Design review of a minibinder against a YokE-like PH domain-containing protein from Bacillota

Target sequence: MIINFFETAEGLDKRAVQGGIYHVELLKKGEEQAISLYIGESVWIIERCGIHLYAFFENPSYFGLTKIDLEDDSLILKFSFREKIEGKKSVLSIGKYKEAELRYIKEDNPITQLSTSDNQIRNIDEKVRRVQDEMKKFGFR

Starting binder sequence: NDKKKRSKKIVEQMLKIIKRLIDEMKDYNIYSKTLIITLLKILNAISKIYKLDEEEKKIIKNLTKELKKLLKEIEKQ

Co-folded model of the target and the binder:
């Protein structure tokens, strides 16, 4: 598996050092469609995604993937910037982060999250089933 | 043998990402104790999960030293 961690042609995406919405996707080389895995928010996107990266590295089931998927170099786990949220997260601005996050959850339909919340699916077997079924649907397997 | 080769590719990518994140913290002069600790945990997990050659061990040792230095600098402020 290849990990694309905020990569651009010019290096690390500078937008990821600030606050906003980020996207975690599964791609396959030669396929046009992406599988949306997770939408999240942070005042420091790189910090939050570093935590996700550690959780995934300990157990690929964190994003519904398997050990076999880790050995497949045609698969790409992509972390990317989605939208900038102005200002630092505060009591007055916390609503902007949550509102934008929920909007993108509805738009992108990330399959490791509930459709009405930022919560990741707690049942590991269900999360793995959803991701593996979507991979079959899109011909990633 | 093929599994060791593929496992080394993911280790190489992880080490590059960790180095890039260290450089970004320095570039923007923005340090997170949480991120530094998380990167140290990733380096430790790599050492436990994968069979490393001497070059990879040296890289991990140097990155660990750099992260610990950054952590100490944050605690002085």

Nothing here is measured in an experiment: all structures and effects on binding are computational predictions.

The first candidate combines Ser7Arg, Lys9Leu and Leu35Met, which probably impair binding severely. In the starting design, Ser7 only grazes target Glu71, Lys9 forms a salt bridge with target Asp73, and Leu35 rests against target Glu47. Leucine cannot keep that salt bridge, but the candidate has no reliable bound model, and no single replacement can be blamed. The starting design remains the baseline.

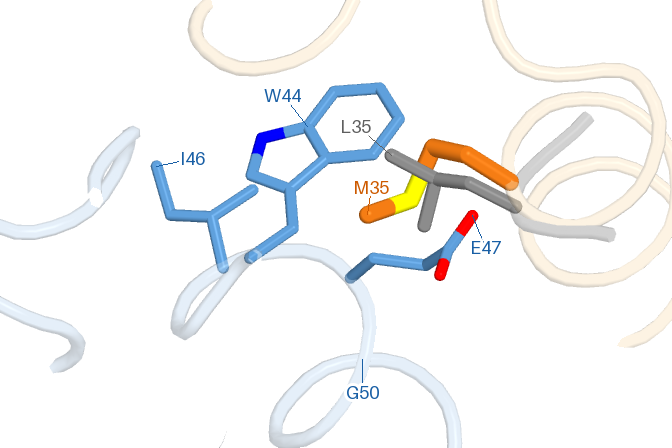
Leu35Met is shown near target Trp44, Ile46, Glu47 and Gly50, with the old side chain gray, the new one orange and target residues blue. Dashes in these pictures mark polar contacts in a single prediction; the description keeps to bonds found in a majority of the models.

The Gln13Ser variant is predicted to outperform the baseline by a wide margin. Gln13, in the binder's first helix, hydrogen bonds to the backbone of target Met1 and Ile3. Serine keeps the bond to Ile3 and also packs against it. Binder Ile10 gains a backbone-to-backbone hydrogen bond with target Met1 and contact with target Phe57, while binder Glu24 gains a salt bridge with target Lys14. The shorter side chain may let the helix settle closer to the target's first strand. Ser13 is carried forward.

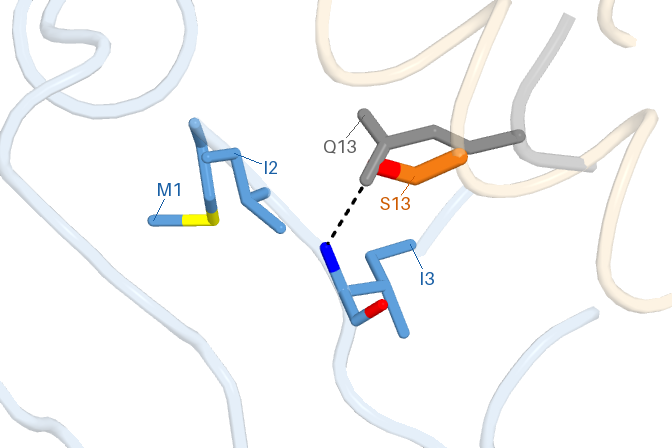
Gln13Ser is shown with target Met1, Ile2 and Ile3.

If the binder is given Met14Leu, it will likely bind the target better. Met14, also in the first helix, lies against target Leu53 and Phe57. Leucine keeps both and adds target Ile3, suggesting that a branched hydrocarbon fits this nonpolar patch more snugly. Binder Ile10, Lys16 and Ile17 gain contacts with target Leu70, Glu7 and Leu53, respectively, although binder Thr34 loses target Glu47. Leu14 joins the baseline.

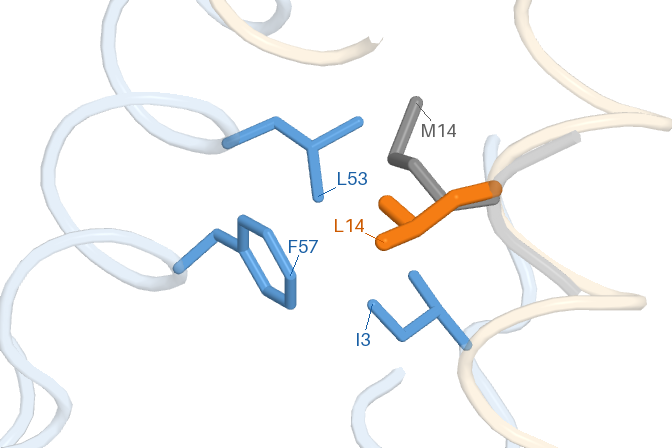
Met14Leu is shown with target Ile3, Leu53 and Phe57.

Set against the baseline, the Lys5Met variant is expected to bind about equally well. Lys5, in the binder's opening loop, hardly reaches target Glu71, whereas methionine lies against target Lys67, Leu70 and Glu71. The added contact brings no evident benefit, perhaps because a flexible end of the chain pays to become ordered. Lys5 stays.

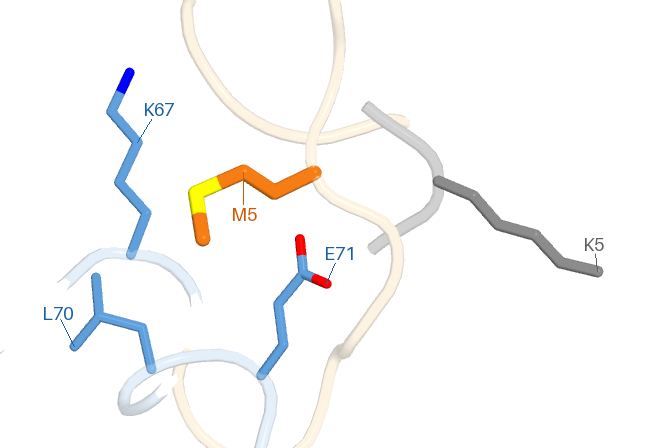
Lys5Met is shown with target Lys67, Leu70 and Glu71, with the old binder laid onto the new pose.

The predicted effect of Ser7Asn is to reduce binding sharply. In the current baseline, Ser7 sits against target Glu71, shares a backbone hydrogen bond with it, and hydrogen bonds to target Asp73. Asparagine trades all this for a hydrogen bond to the backbone of target Leu70, and binder Ile10 loses target Phe57. A small hydroxyl side chain seems to fit beside these acidic residues in a way the larger amide cannot. Ser7 is retained.

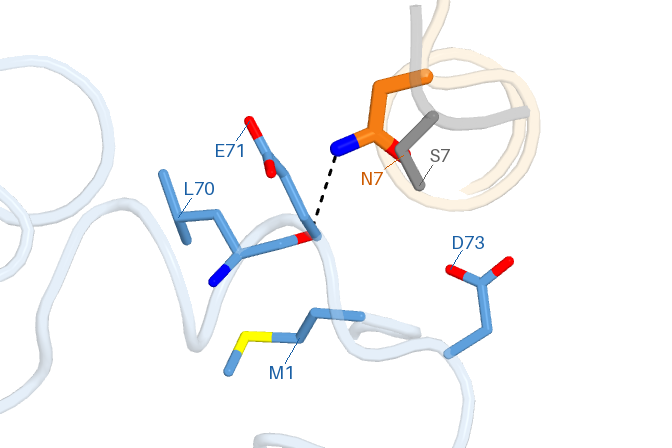
Ser7Asn is shown with target Met1, Leu70, Glu71 and Asp73.

Leu21Ile, Thr34Asn and Tyr50Ser together probably weaken binding greatly. Ile21 keeps leucine's contacts with target Phe5 and Ile46. In the second helix, Thr34 packs against target Ile51, whereas asparagine only brushes target Glu47. Tyr50, in the loop that follows, covers target Phe57 and hydrogen bonds to target Glu71, while serine makes no lasting contact. Binder Arg20 also loses target Gly11. The losses at positions 34 and 50 are plausible causes, though neither is isolated. The baseline stands.

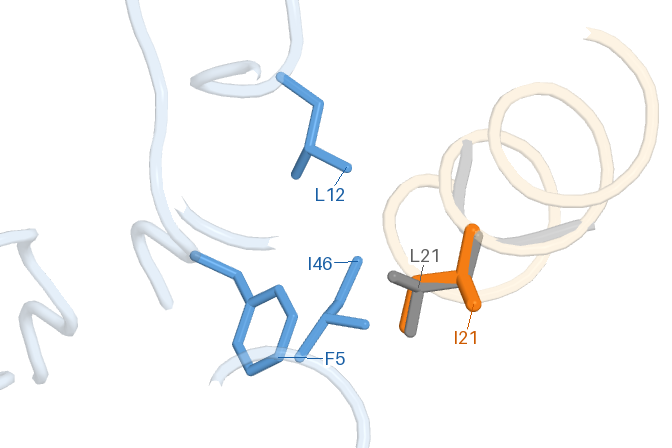
Leu21Ile is shown with target Phe5, Leu12 and Ile46.

The Arg6Lys variant's predicted binding parallels that of the baseline. Both side chains are long and positively charged, and in this comparison both only skim target Glu71 from the opening loop, so the exchange alters little. Arg6 is kept.

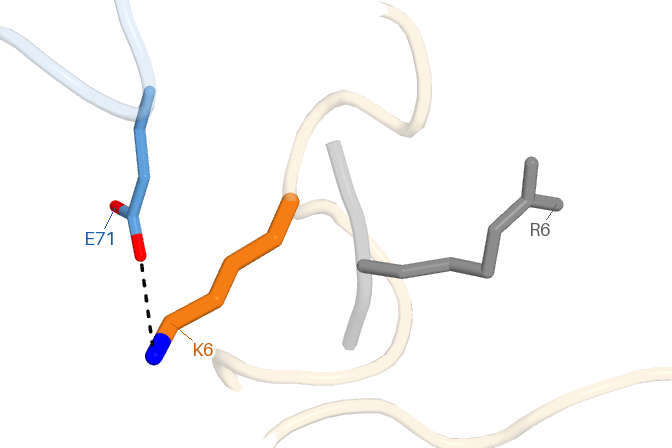
Arg6Lys is shown with target Glu71.

Given Ser32Val, the binder will likely bind much worse. Ser32, in the loop between the helices, packs against target Trp44 and Glu47 and hydrogen bonds to the latter. Valine keeps the packing but has no hydroxyl for the bond. Binder Thr34 picks up a hydrogen bond to Glu47 and binder Leu21 reaches target Leu12, but binder Ile17, Tyr28 and Leu35 lose target Leu53, Val17 and Glu47, respectively. The serine's bond may hold the turn in a position that suits both helices. The baseline keeps Ser32.

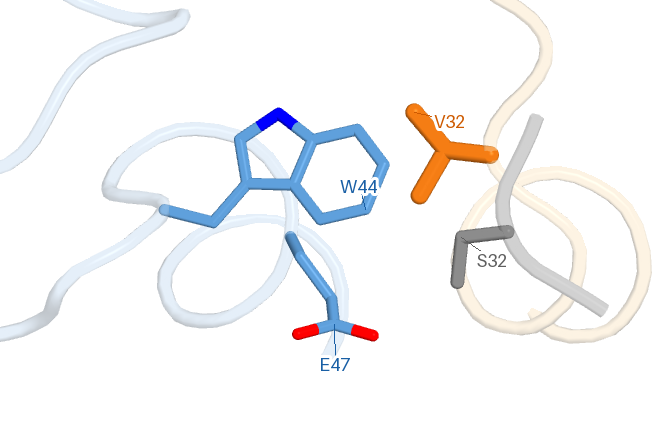
Ser32Val is shown with target Trp44 and Glu47.

With Lys9Tyr, Ile17Tyr and Lys41Trp, the next candidate is expected to bind far more weakly than the baseline. Lys9 lies against target Asp73, Ile17 against target Ile3, Phe5 and Leu53, and Lys41 against target Tyr54. No trustworthy complex emerges with aromatic rings at these positions. Crowding, especially in the nonpolar space around position 17, is a possible reason, but the replacements cannot be separated. None is adopted.

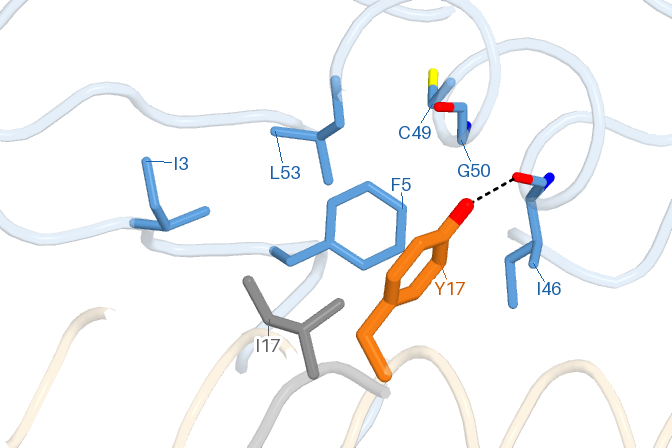
Ile17Tyr is shown with target Ile3, Phe5, Ile46, Cys49, Gly50 and Leu53.

What Leu35Gln does to predicted binding is reduce it drastically. Leu35, early in the second helix, packs against target Glu47, and the glutamine variant yields no dependable pose. Although the partner is acidic, a polar replacement does not help, perhaps because leucine covers the nonpolar stem of the glutamate and supports the binder's own fold. The earlier candidate containing Met35 also lacks a reliable pose, but it has other changes. Leu35 remains.

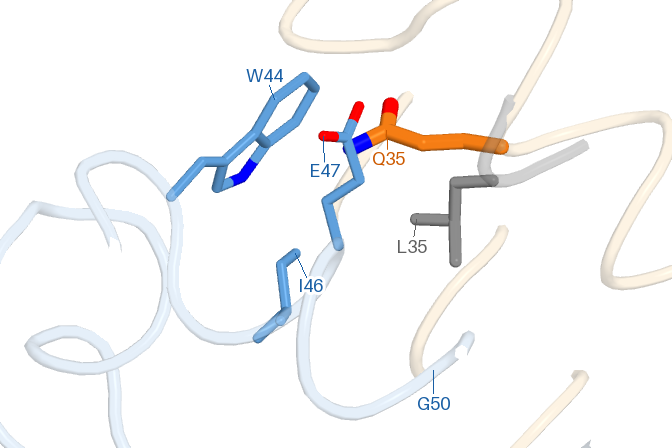
Leu35Gln is shown with target Trp44, Ile46, Glu47 and Gly50, with the variant laid onto the earlier design's pose.

Ile10Pro probably does major harm to binding. Ile10 packs against target Ile3, Phe57 and Leu70, and its backbone hydrogen bonds to that of target Met1. With proline, the binder cannot be placed with confidence. Proline has no backbone amide hydrogen, can distort a helix and has less nonpolar reach, any of which could matter here. Ile10 is retained.

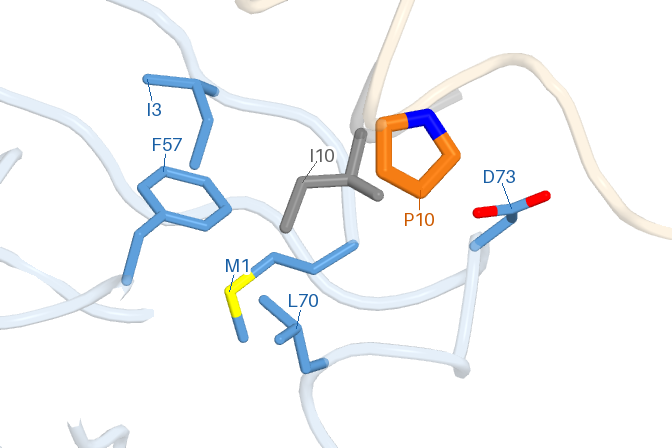
Ile10Pro is shown with target Met1, Ile3, Phe57, Leu70 and Asp73.

The Leu14Lys variant is predicted to fall far short of the baseline. Leu14 sits among target Ile3, Leu53 and Phe57, and the lysine variant has no convincing bound arrangement. This patch accepts methionine and favors leucine, so the likely problem is burying a charge among residues that cannot neutralize it. Leu14 stays.

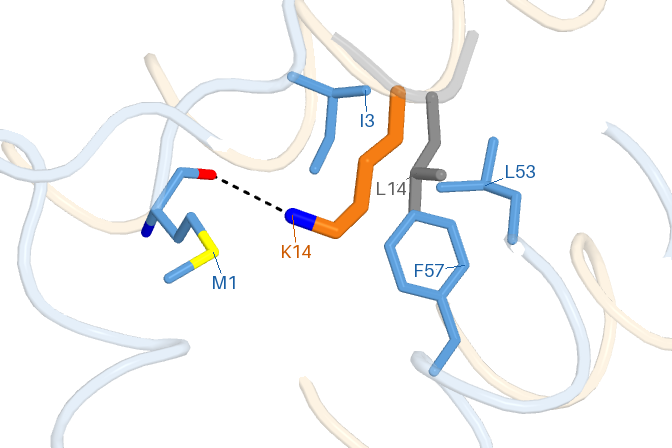
Leu14Lys is shown with target Met1, Ile3, Leu53 and Phe57.

If the binder receives Leu21Tyr, Ile42Trp and Tyr50Lys, it will likely bind far less well. Leu21 contacts target Phe5 and Ile46, Ile42 contacts target Leu53 and Tyr54, and Tyr50 contacts target Phe57 and Glu71. The candidate gives no reliable complex. The larger rings may overfill well-packed sites, and lysine removes an aromatic partner for Phe57, but their individual effects are unknown. The baseline is unchanged.

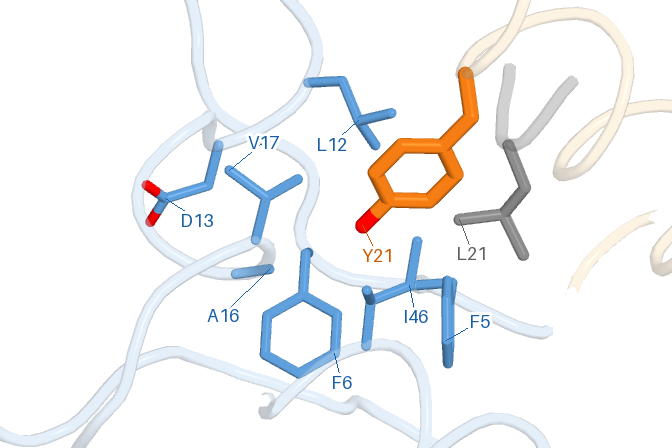
Leu21Tyr is shown with target Phe5, Phe6, Leu12, Asp13, Ala16, Val17 and Ile46.

Compared with the baseline, the variant with Lys9Thr, Ile17Thr and Glu24Val is predicted to bind tighter. Lys9 now merely rests against target Asp73, and threonine adds a hydrogen bond to it. Thr17 keeps target Phe5 but gives up Ile3 and Leu53. Val24 keeps target Leu12 but loses the glutamate's packing and salt bridge with target Lys14. Meanwhile, binder Ser13, Leu21 and Thr34 gain target Ile2, Leu12 and Glu47, respectively. Smaller side chains along the first helix may improve its overall seating, though no one replacement can take the credit. All three enter the baseline.

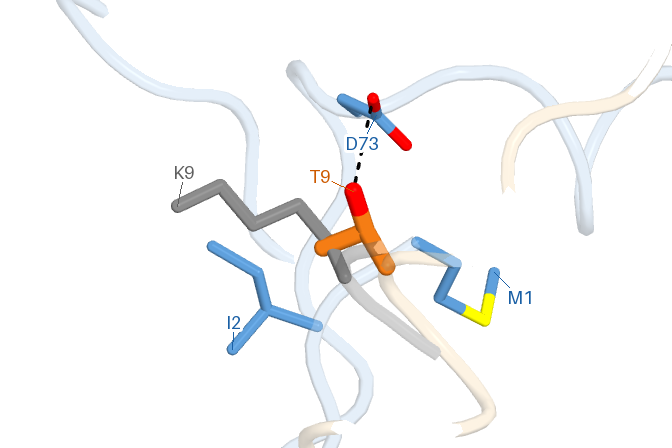
Lys9Thr is shown with target Met1, Ile2 and Asp73.

The expected effect of Lys16Val, Arg20Tyr and Tyr28Arg is a large drop in binding. Lys16 and Arg20 each form a salt bridge with target Glu7. Val16 makes no consistent contact, and Tyr20 scarcely reaches the glutamate. Arg28 keeps tyrosine's contact with target Val17 but loses target Lys14, whose charge it shares. Leaving Glu7 without its positive partners is a reasonable explanation, although position 28 may contribute. These replacements are dropped.

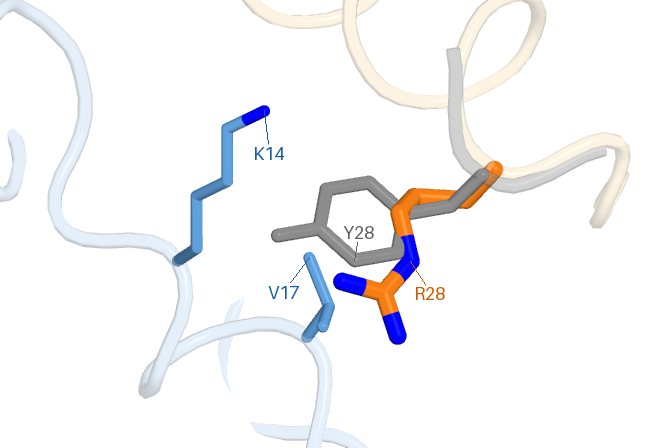
Tyr28Arg is shown with target Lys14 and Val17.

Ala45Trp probably impairs binding. Ala45, in the second helix, touches target Phe57. Tryptophan keeps that contact and extends to target Glu58, but binder Ile49 loses Phe57, and binder Ile10 exchanges target Ile3 for Met1. The bulky ring appears to displace useful packing nearby, so Ala45 is kept.

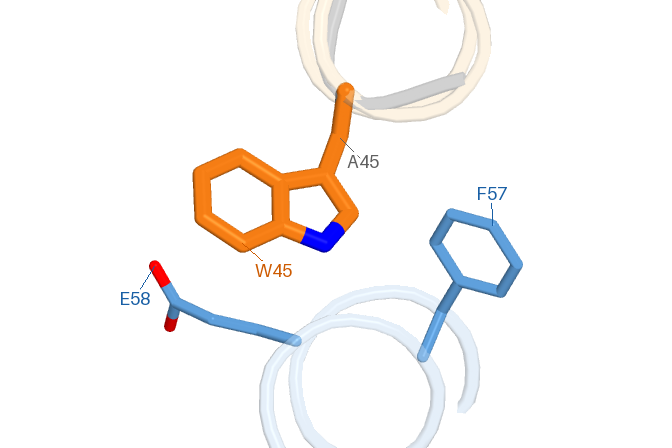
Ala45Trp is shown with target Phe57 and Glu58.

The best design overall carries Lys9Thr, Gln13Ser, Met14Leu, Ile17Thr and Glu24Val, all in the first helix. It is predicted to bind far better than the starting design, with a confidently modelled interface.

Final binder sequence: NDKKKRSKTIVESLLKTIKRLIDVMKDYNIYSKTLIITLLKILNAISKIYKLDEEEKKIIKNLTKELKKLLKEIEKQ

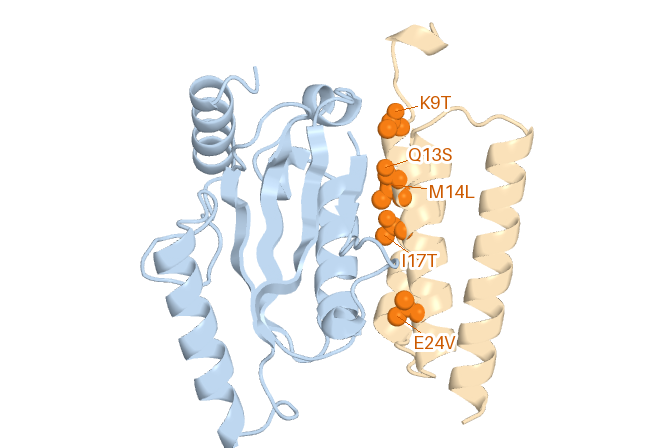
The whole final complex is shown with the target pale blue, the binder pale orange and the side chains that differ from the start as orange spheres.

The predictions favor a binder that covers this target's nonpolar surface with moderately sized side chains. Binder Ile10 and Leu14 carry the patch formed by target Ile3, Leu53, Phe57 and Leu70, while Thr17, Leu21 and Val24 extend the cover over target Phe5, Leu12 and Ile46. From the second helix, Leu35 meets target Ile46 and Glu47, and Thr38, Lys41 and Ile42 meet target Tyr54. Binder Ala45, Ile46, Ile49 and Tyr50 surround target Phe57.

Around that core, the models favor small hydroxyl side chains: binder Ser13 against the backbone of target Ile3, Ser7 and Thr9 beside target Asp73, and Ser32 beside target Glu47. Positive residues at binder positions 16 and 20 appear worth keeping for target Glu7, whereas the replacements tried at 5 and 6 make little difference. The predictions argue against proline at 10, lysine at 14, glutamine at 35, tryptophan at 45, and replacing the serines at 7 and 32 with larger residues. Combinations that add large aromatic rings also fare poorly, and close fit seems to matter more than extra contact.